# A nanobody against the strands and loops of an IS200/IS605 transposase

The site on this IS200/IS605 family transposase from Bacillota poses a problem of mixed chemistry. Its strands expose valines, histidines and aromatic rings, while the adjoining loops and helix add charged and polar groups. A binder has to cover the greasy patches without leaving those groups buried and unpaired.

The target sequence is: MDGYKKNSHAVYDIKYHVVWVTKYRYKVLYGQIAISTKELIRQGCEAKGTTILQGSVGKEHIYLLLSCPPSLAPSKILQYLKERSSRLLQDQFPELKKKYWGQHLWAKGYFCASVGRVDEETIRNYIAKQSSEEKNETFRIEE

The starting nanobody is: QVQLVESGGGLVQPGRSLRLSCAASGYTVSLNIMAWYRQAPGKQRELVASIFNDGTLEYADSVKGRFTISRDNGKNTVYLQMNSLKPEDTAVYYCNVLPDNYWGQGTQVTVSS

Predicted complex (target, then binder):
Amino acid sequence: MDGYKKNSHAVYDIKYHVVWVTKYRYKVLYGQIAISTKELIRQGCEAKGTTILQGSVGKEHIYLLLSCPPSLAPSKILQYLKERSSRLLQDQFPELKKKYWGQHLWAKGYFCASVGRVDEETIRNYIAKQSSEEKNETFRIEE
Amino acid sequence: QVQLVESGGGLVQPGRSLRLSCAASGYTVSLNIMAWYRQAPGKQRELVASIFNDGTLEYADSVKGRFTISRDNGKNTVYLQMNSLKPEDTAVYYCNVLPDNYWGQGTQVTVSS
Repeated sequence: MDGYKKNSHAVYDIKYHVVWVTKYRYKVLYGQIAISTKELIRQGCEAKGTTILQGSVGKEHIYLLLSCPPSLAPSKILQYLKERSSRLLQDQFPELKKKYWGQHLWAKGYFCASVGRVDEETIRNYIAKQSSEEKNETFRIEE
Repeated sequence: QVQLVESGGGLVQPGRSLRLSCAASGYTVSLNIMAWYRQAPGKQRELVASIFNDGTLEYADSVKGRFTISRDNGKNTVYLQMNSLKPEDTAVYYCNVLPDNYWGQGTQVTVSS
């Protein structure tokens, strides 16, 4: 047993890179849909005690760098975010509901890795492609 | 240097099979989301298949049951096995990696009657 268990208040958050995509990679996350998607994800992260350190809403994918309490599995946070946003976005935007036949908005799979276990070059290249104006926002919508 | 290099395209008769390969360098295929897309003349690029780093698979409805995505981590290569090919499968096929959203050069598949 390491000293962290004996000093339970000395634990700290864990950082994760996460990516998930729209089912079929349809480019549906634009305009008001993208704005609502961003806000729903922000609200969901706040409700679960997680912090978005960096993130973007692409037309067919979501990228987040999350800071999570060690007691909260990133898979549970992703499940919550995906299920909630799929339901609420399809309720708000009938064109999404039609395009997905009332089915899930998001593909089942996702990418998730703790900092230091991800392909660092892949992540750095993605971040480096952002415009300088977008670099001033922690959670942004891609053009 | 990072690259995705597609190969294995060609001209085939309907009902035949092809296997496409996407050799990656600078990316570890098991640590990224890998996908095959295709673009027919005059059409938008569309998803064909994805393999996620956890092994989860996704297919476009038009190819389910005929196409299989797989990877060989030892060769750092992603494959698309295309069976029962149809003229509507004619397209340039591209390999893609996320999160970087990088694209290969593409390989032409032509299914002619």

All structures and changes in binding here are computed predictions, with no measurement behind them. Numbering runs sequentially along each chain, without an antibody scheme, and residues belong to the nanobody unless marked as the target's. Each design is built on and compared with the reference, the best design so far.

## CDR3 and CDR1 against the strands

L98T/Y102F changes two CDR3 residues: Leu98, which grazes target Val21 and Arg25, and Tyr102, which has no steady contact. The pair is predicted to be harmful, and the starting sequence remains the reference. No reliable pose emerges. A smaller, polar threonine may suit this patch poorly, but its effect cannot be separated from the loss of the tyrosine hydroxyl.

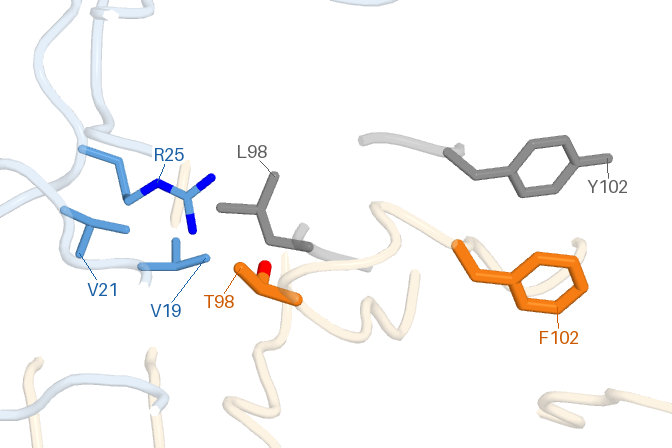
L98T/Y102F near target Val19, Val21 and Arg25, with old side chains gray, new ones orange and target residues blue. Here and below, any dashes link polar atoms that lie close in one sampled model; the text follows the consensus of the predictions, so the two can differ.

L31K replaces a CDR1 leucine that only brushes target Phe111. Predicted affinity is much higher, and this design becomes the reference. The lysine brushes the same ring just as lightly, so the contacts do not explain the gain. A charged side chain may simply suit a position that faces mostly solvent.

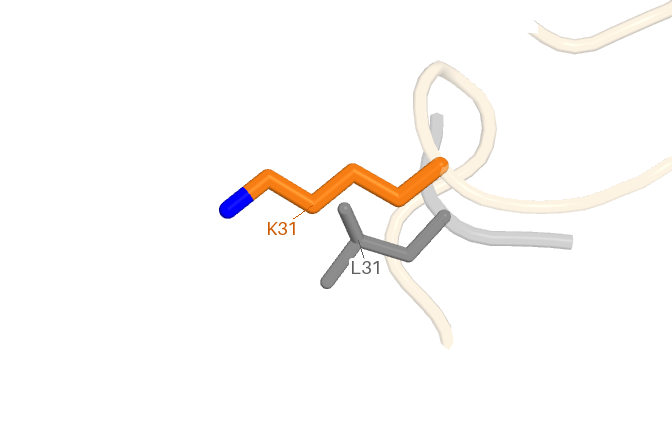
L31K, with no target residue close enough to be drawn.

In the new reference, Asn32 of CDR1 hardly reaches target Phe111, and Asp100 of CDR3 has no steady partner. N32Y/D100P is predicted to be helpful, and both replacements are carried forward. Tyr32 rests against target Phe111 and Pro100 against target Tyr126. Leu98 also gains target Val19, while Ser50 loses its hydrogen bond to target Arg25. Both new residues offer nonpolar surface to an aromatic ring, a plausible source of the gain, though their shares are unknown.

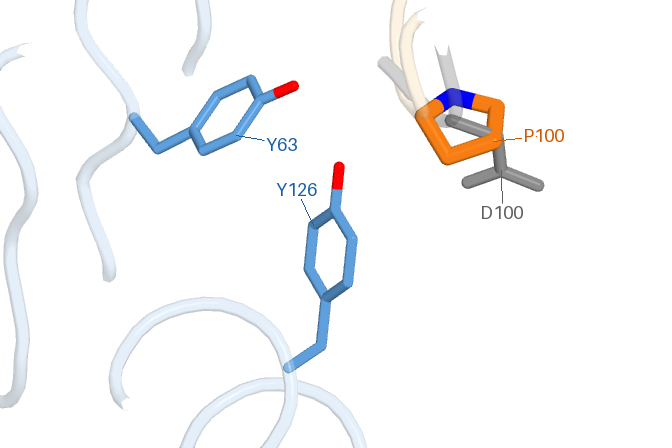
D100P beside target Tyr63 and Tyr126.

## The CDR2 flank and the CDR3 loop

Glu58 in CDR2 lies against target Lys23 and Tyr24 and hydrogen-bonds to the backbone of that tyrosine. With E58Q, predicted affinity is lower, so the glutamate stays. Glutamine touches both residues but lacks the hydrogen bond. Since the two side chains are nearly the same shape, the carboxylate probably matters, as a stronger acceptor and perhaps as a counter-charge to the target's lysine.

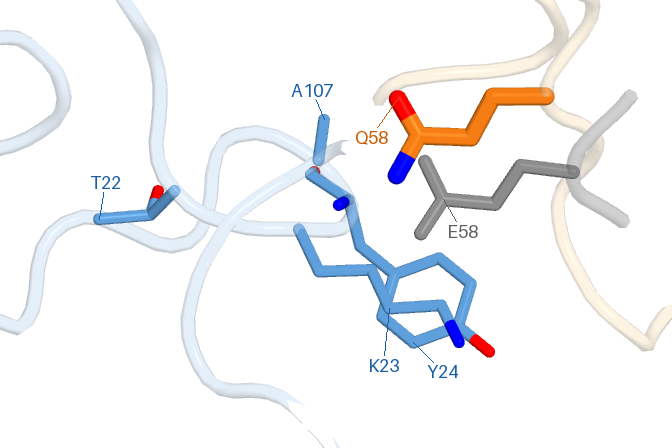
E58Q beside target Thr22, Lys23, Tyr24 and Ala107.

F52T removes a CDR2 ring that covers target Val21, Ala107 and Gly109. The replacement is predicted to be very harmful, and the complex cannot be modelled with confidence. Small target residues leave room for a broad, flat side chain to lie close to the backbone, and threonine is probably too short to fill that space.

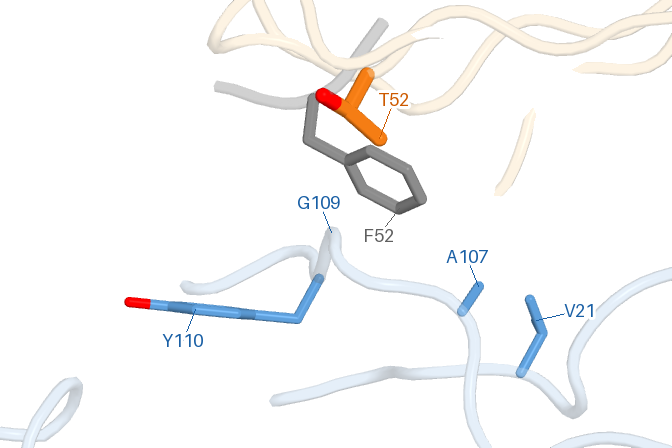
F52T among target Val21, Ala107, Gly109 and Tyr110.

P100A trims the proline that sits against target Tyr126. Predicted affinity falls sharply. Alanine scarcely reaches the ring, and the interface rearranges: Ile33 gains target Val19 and Asn101 gains target Tyr126, but Ile33 loses target Tyr110, Phe52 loses target Ala107, and Leu98 loses target Val19. A lone methyl group may be too little to keep this part of CDR3 seated.

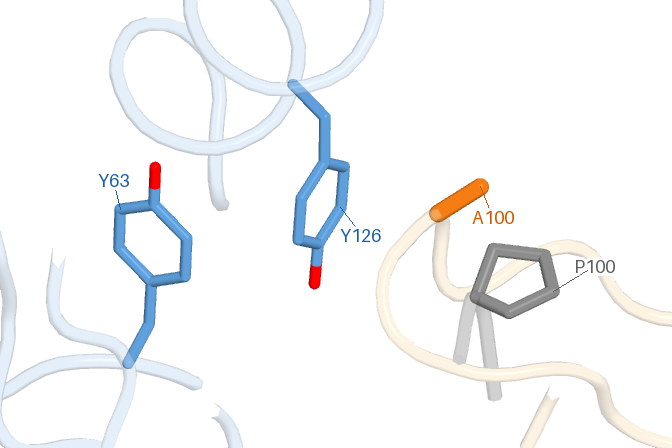
P100A beside target Tyr63 and Tyr126.

N53F/E58T alters two CDR2 residues, Asn53, in slight contact with target Tyr110, and Glu58, with its hold on target Lys23 and Tyr24. This combination is predicted to be strongly harmful and yields no trustworthy pose. Losing the carboxylate is a likely contributor, given the glutamine result, so little can be concluded about phenylalanine at 53.

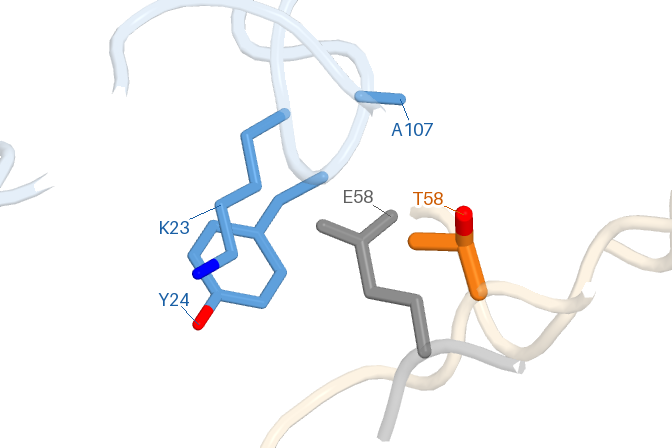
E58T near target Lys23, Tyr24 and Ala107.

T56Y/L98F puts rings in place of Thr56, which touches target Lys108, and Leu98, which now touches target Val19 and Tyr63. Predicted affinity is lower than for the reference. Tyr56 keeps the lysine contact, Phe98 spreads over target Val19, Val21, Arg25, His61 and Tyr126, and Tyr27 reaches target Thr122. However, Ile33 loses target Tyr110 and Pro99 loses target Val19. The added bulk may displace well-fitted neighbours, although either replacement could be responsible.

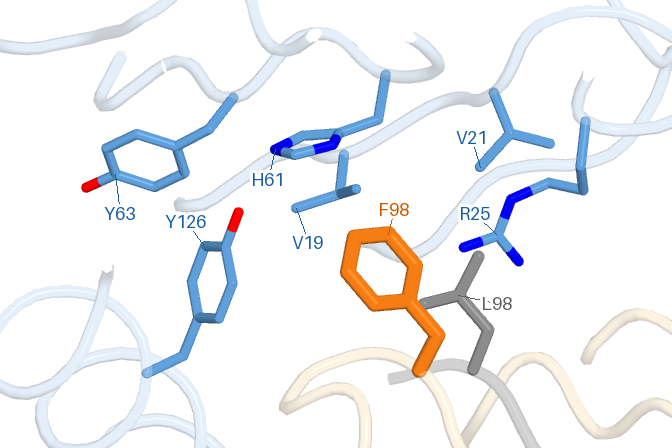
L98F among target Val19, Val21, Arg25, His61, Tyr63 and Tyr126.

Y59N shrinks a CDR2 tyrosine that skims target Tyr24. The change is predicted to be harmless, but with no clear gain the reference is unchanged. Asparagine skims the same residue, and Leu98 picks up target His61. The ring at 59 apparently contributes little to this interface.

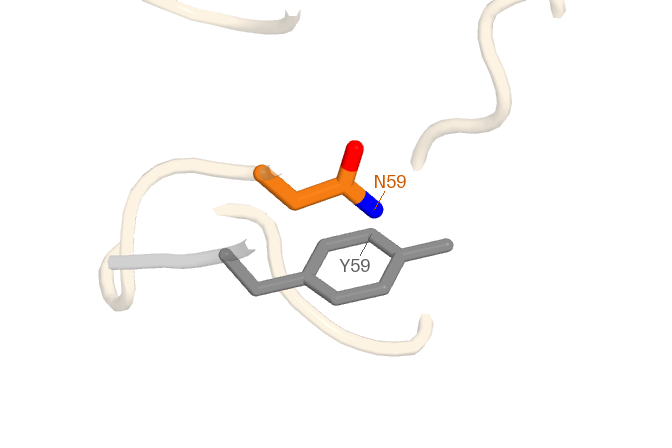
Y59N, with no target residue near enough to be shown.

## The patch around target Val19 and Phe111

I33P/L98V replaces Ile33 of CDR1, which leans on target Tyr110 and Phe111, along with Leu98, the partner of target Val19 and Tyr63. Predicted affinity is far lower, and no dependable pose is found. Both replacements shorten the reach of a nonpolar side chain, and proline also removes a backbone NH, so poorer packing or a distorted loop could account for the loss.

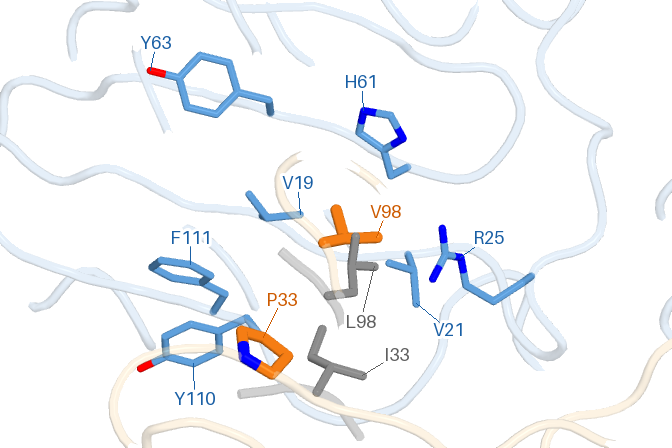
I33P/L98V near target Val19, Val21, Tyr63, Tyr110 and Phe111.

I33Y/P100F enlarges Ile33, beside target Tyr110 and Phe111, and Pro100, beside target Tyr126. Together they are predicted to be very harmful. Tyr33 keeps both partners and adds target Gly109, while Phe100 meets target Tyr126 with both packing and a backbone hydrogen bond. But the whole nanobody shifts. Despite new contacts elsewhere, the framework residue Leu47 leaves target Tyr24 and Arg25, and Phe52 leaves target Val21. The rings seem to be accommodated at the expense of the original fit.

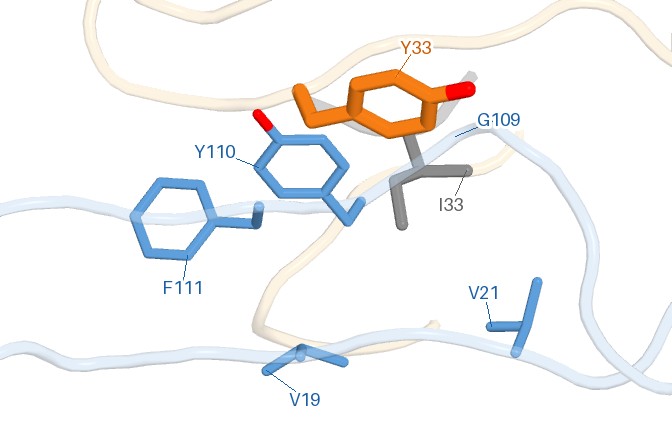
I33Y among target Val19, Val21, Gly109, Tyr110 and Phe111.

I33L exchanges the isoleucine against target Tyr110 and Phe111 for its isomer. Predicted affinity drops a long way. Leucine contacts target Val21 instead of the two rings, and Glu58 gains target Ala107 but loses both target Lys23 and its hydrogen bond to target Tyr24. Size and hydrophobicity are essentially unchanged, so the position probably depends on the particular branching of isoleucine.

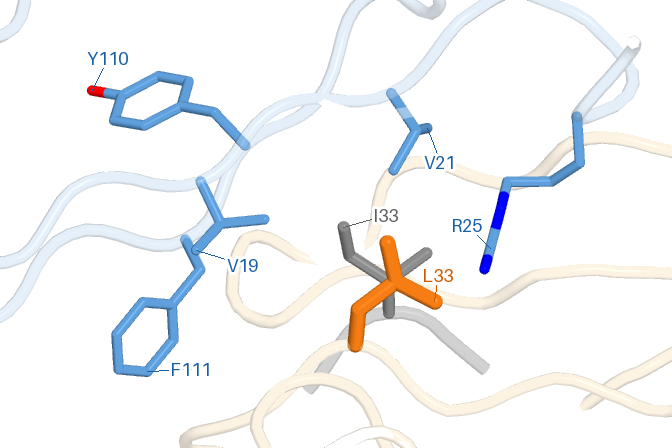
I33L near target Val19, Val21, Arg25, Tyr110 and Phe111.

Pro99 in CDR3 nestles against target Val19 and Phe111. P99T is predicted to be severely harmful and leaves the pose uncertain. Threonine brings a hydroxyl to a nonpolar patch and frees a backbone that the proline ring restrains, either of which could unsettle the loop.

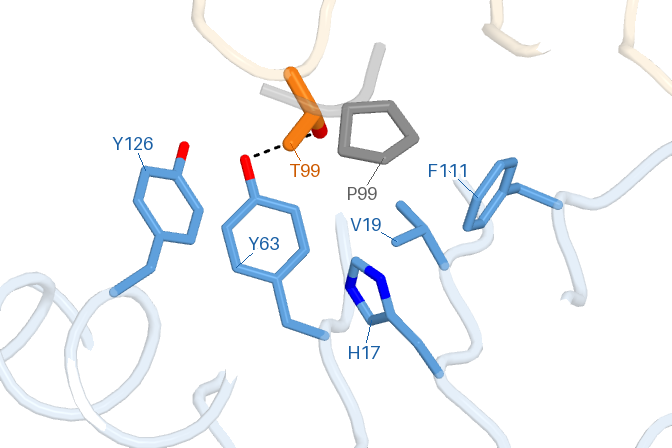
P99T among target His17, Val19, Tyr63, Phe111 and Tyr126.

## The loops on either side of that patch

N53P replaces the CDR2 asparagine that lightly touches target Tyr110. Predicted affinity is higher, and the design takes over as the reference. Proline makes only glancing contact with target Tyr110 and Phe111, but over in CDR3, Pro100 gains a backbone hydrogen bond with target Tyr63. The benefit may be indirect, with a stiffer CDR2 helping the nanobody settle onto the site.

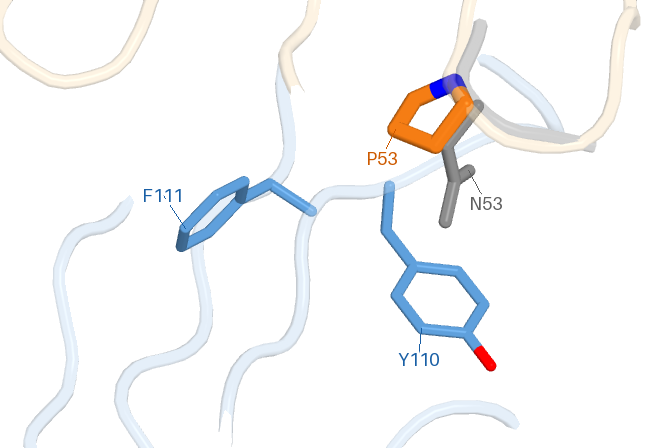
N53P beside target Tyr110 and Phe111.

E58V/N96W changes Glu58, still engaged with target Lys23 and Tyr24, and Asn96 of CDR3, which just reaches target Arg25. The pair is predicted to be highly harmful, with no convincing pose. Valine cannot supply the glutamate's hydrogen bond, and tryptophan may crowd the arginine, but the two effects are not separable.

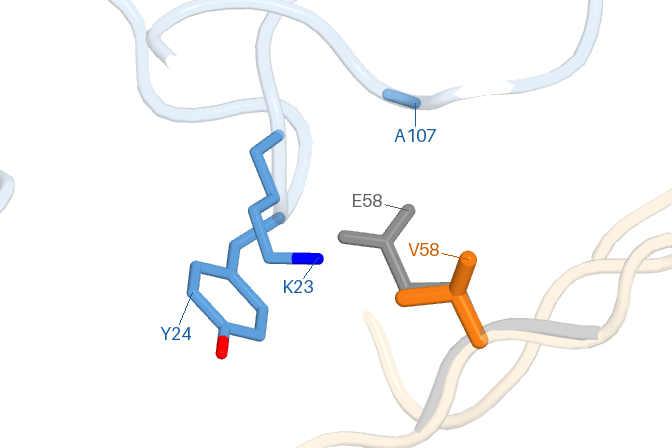
E58V laid onto the earlier design's pose, near target Lys23, Tyr24 and Ala107.

E58I alone replaces that glutamate at target Lys23 and Tyr24. Predicted affinity is much lower. The pose moves, carrying Ile58 to target Gln43, while Ile33 loses target Tyr110, Phe52 loses target Ala107, and Leu98 loses target Tyr63. Together with the milder loss for glutamine, this suggests that the long, charged side chain helps set the nanobody's orientation.

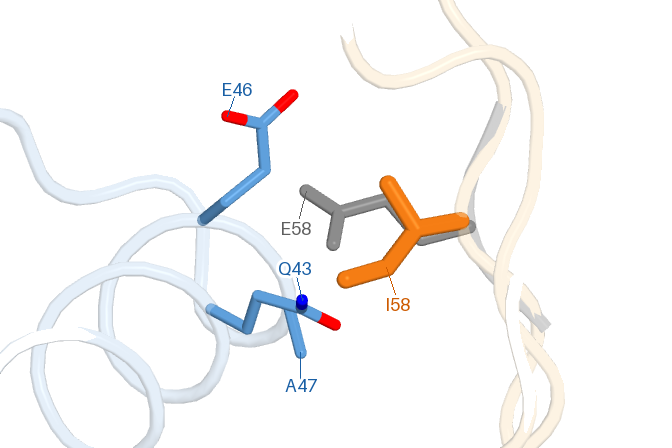
E58I with the old binder laid onto the new pose, near target Gln43, Glu46 and Ala47.

P100L replaces the proline that now both touches target Tyr126 and hydrogen-bonds to target Tyr63. It is predicted to be harmless, with no advantage, so proline is kept. Leucine only grazes target Tyr126. Leu98 loses target Val19 and Tyr63, and Glu58 loses its packing against target Tyr24. Perhaps in compensation, Ser50 regains its hydrogen bond to target Arg25, Phe52 reaches target Tyr110, and Thr56 reaches target Gly109. The proline ring is thus not essential here. Leucine's extra bulk may distinguish it from alanine, though their direct contacts look alike and their references differ.

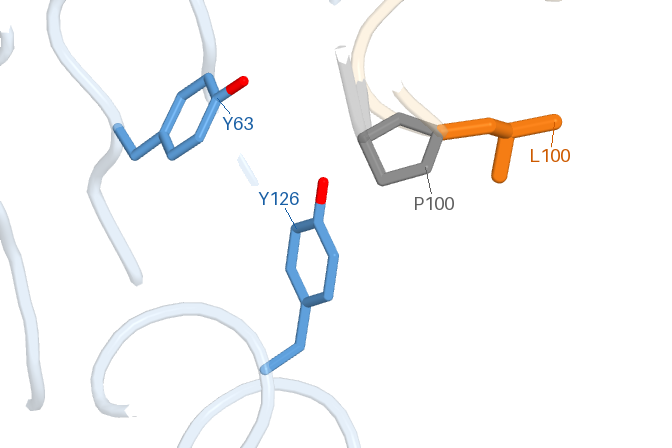
P100L beside target Tyr63 and Tyr126.

F52Y adds a hydroxyl to the ring lying over target Val21, Ala107 and Gly109. Predicted affinity is about the same, and the reference stands. Tyrosine keeps target Val21 and Gly109 and trades target Ala107 for Tyr110. Ser50 bonds to target Arg25, while Glu58 loses its packing contacts and Pro100 its hydrogen bond. Set against the threonine result, this points to the aromatic ring as the feature that counts.

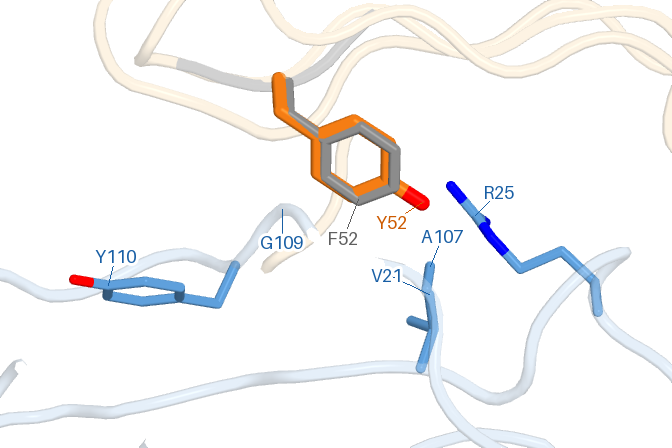
F52Y among target Val21, Arg25, Ala107, Gly109 and Tyr110.

## The interface as a whole

The best design carries L31K/N32Y/N53P/D100P. Its predicted affinity is much higher than that of the starting nanobody, and its interface is modelled with confidence.

Its sequence is: QVQLVESGGGLVQPGRSLRLSCAASGYTVSKYIMAWYRQAPGKQRELVASIFPDGTLEYADSVKGRFTISRDNGKNTVYLQMNSLKPEDTAVYYCNVLPPNYWGQGTQVTVSS

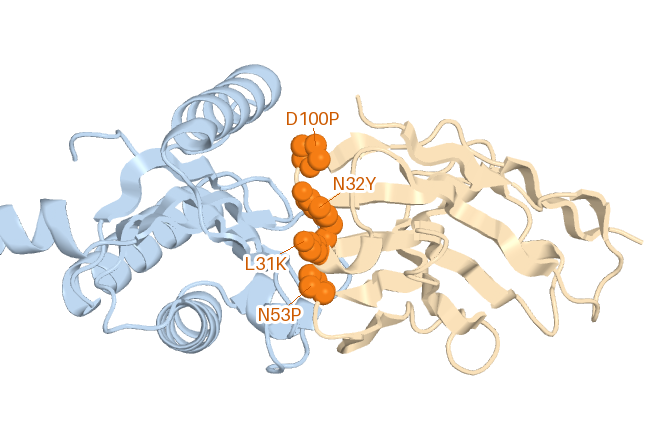
The final complex, with the target pale blue, the nanobody pale orange and the side chains that differ from the start as orange spheres.

The predictions favor a closely fitted nonpolar centre. Ile33 supplies a specific shape for target Tyr110 and Phe111, Pro99 covers target Val19, Phe111 and Tyr126, and position 52 needs an aromatic ring over target Val21 and Gly109. Position 100, beside target Tyr126, does well with proline or leucine. Tyr32 against target Phe111 and Leu98 against target Val19 and Tyr63 complete the patch, although neither is tested alone.

On the polar flank, the predictions favor glutamate at 58, bonded to the backbone of target Tyr24. Framework Tyr37 and CDR3 Asn101 hydrogen-bond to target Arg25, and Leu47 lies against target Tyr24 and Arg25, but none of these three is varied. At the margins, lysine at 31 and proline at 53 are preferred despite little direct contact, and 59 tolerates asparagine.

The changes to avoid, by these predictions, are removing the charge at 58, reshaping Ile33, putting threonine at 52 or 99, and shrinking 100 to alanine. Extra aromatic bulk at the centre also calls for caution, since the contacts it adds can come at the cost of those already in place.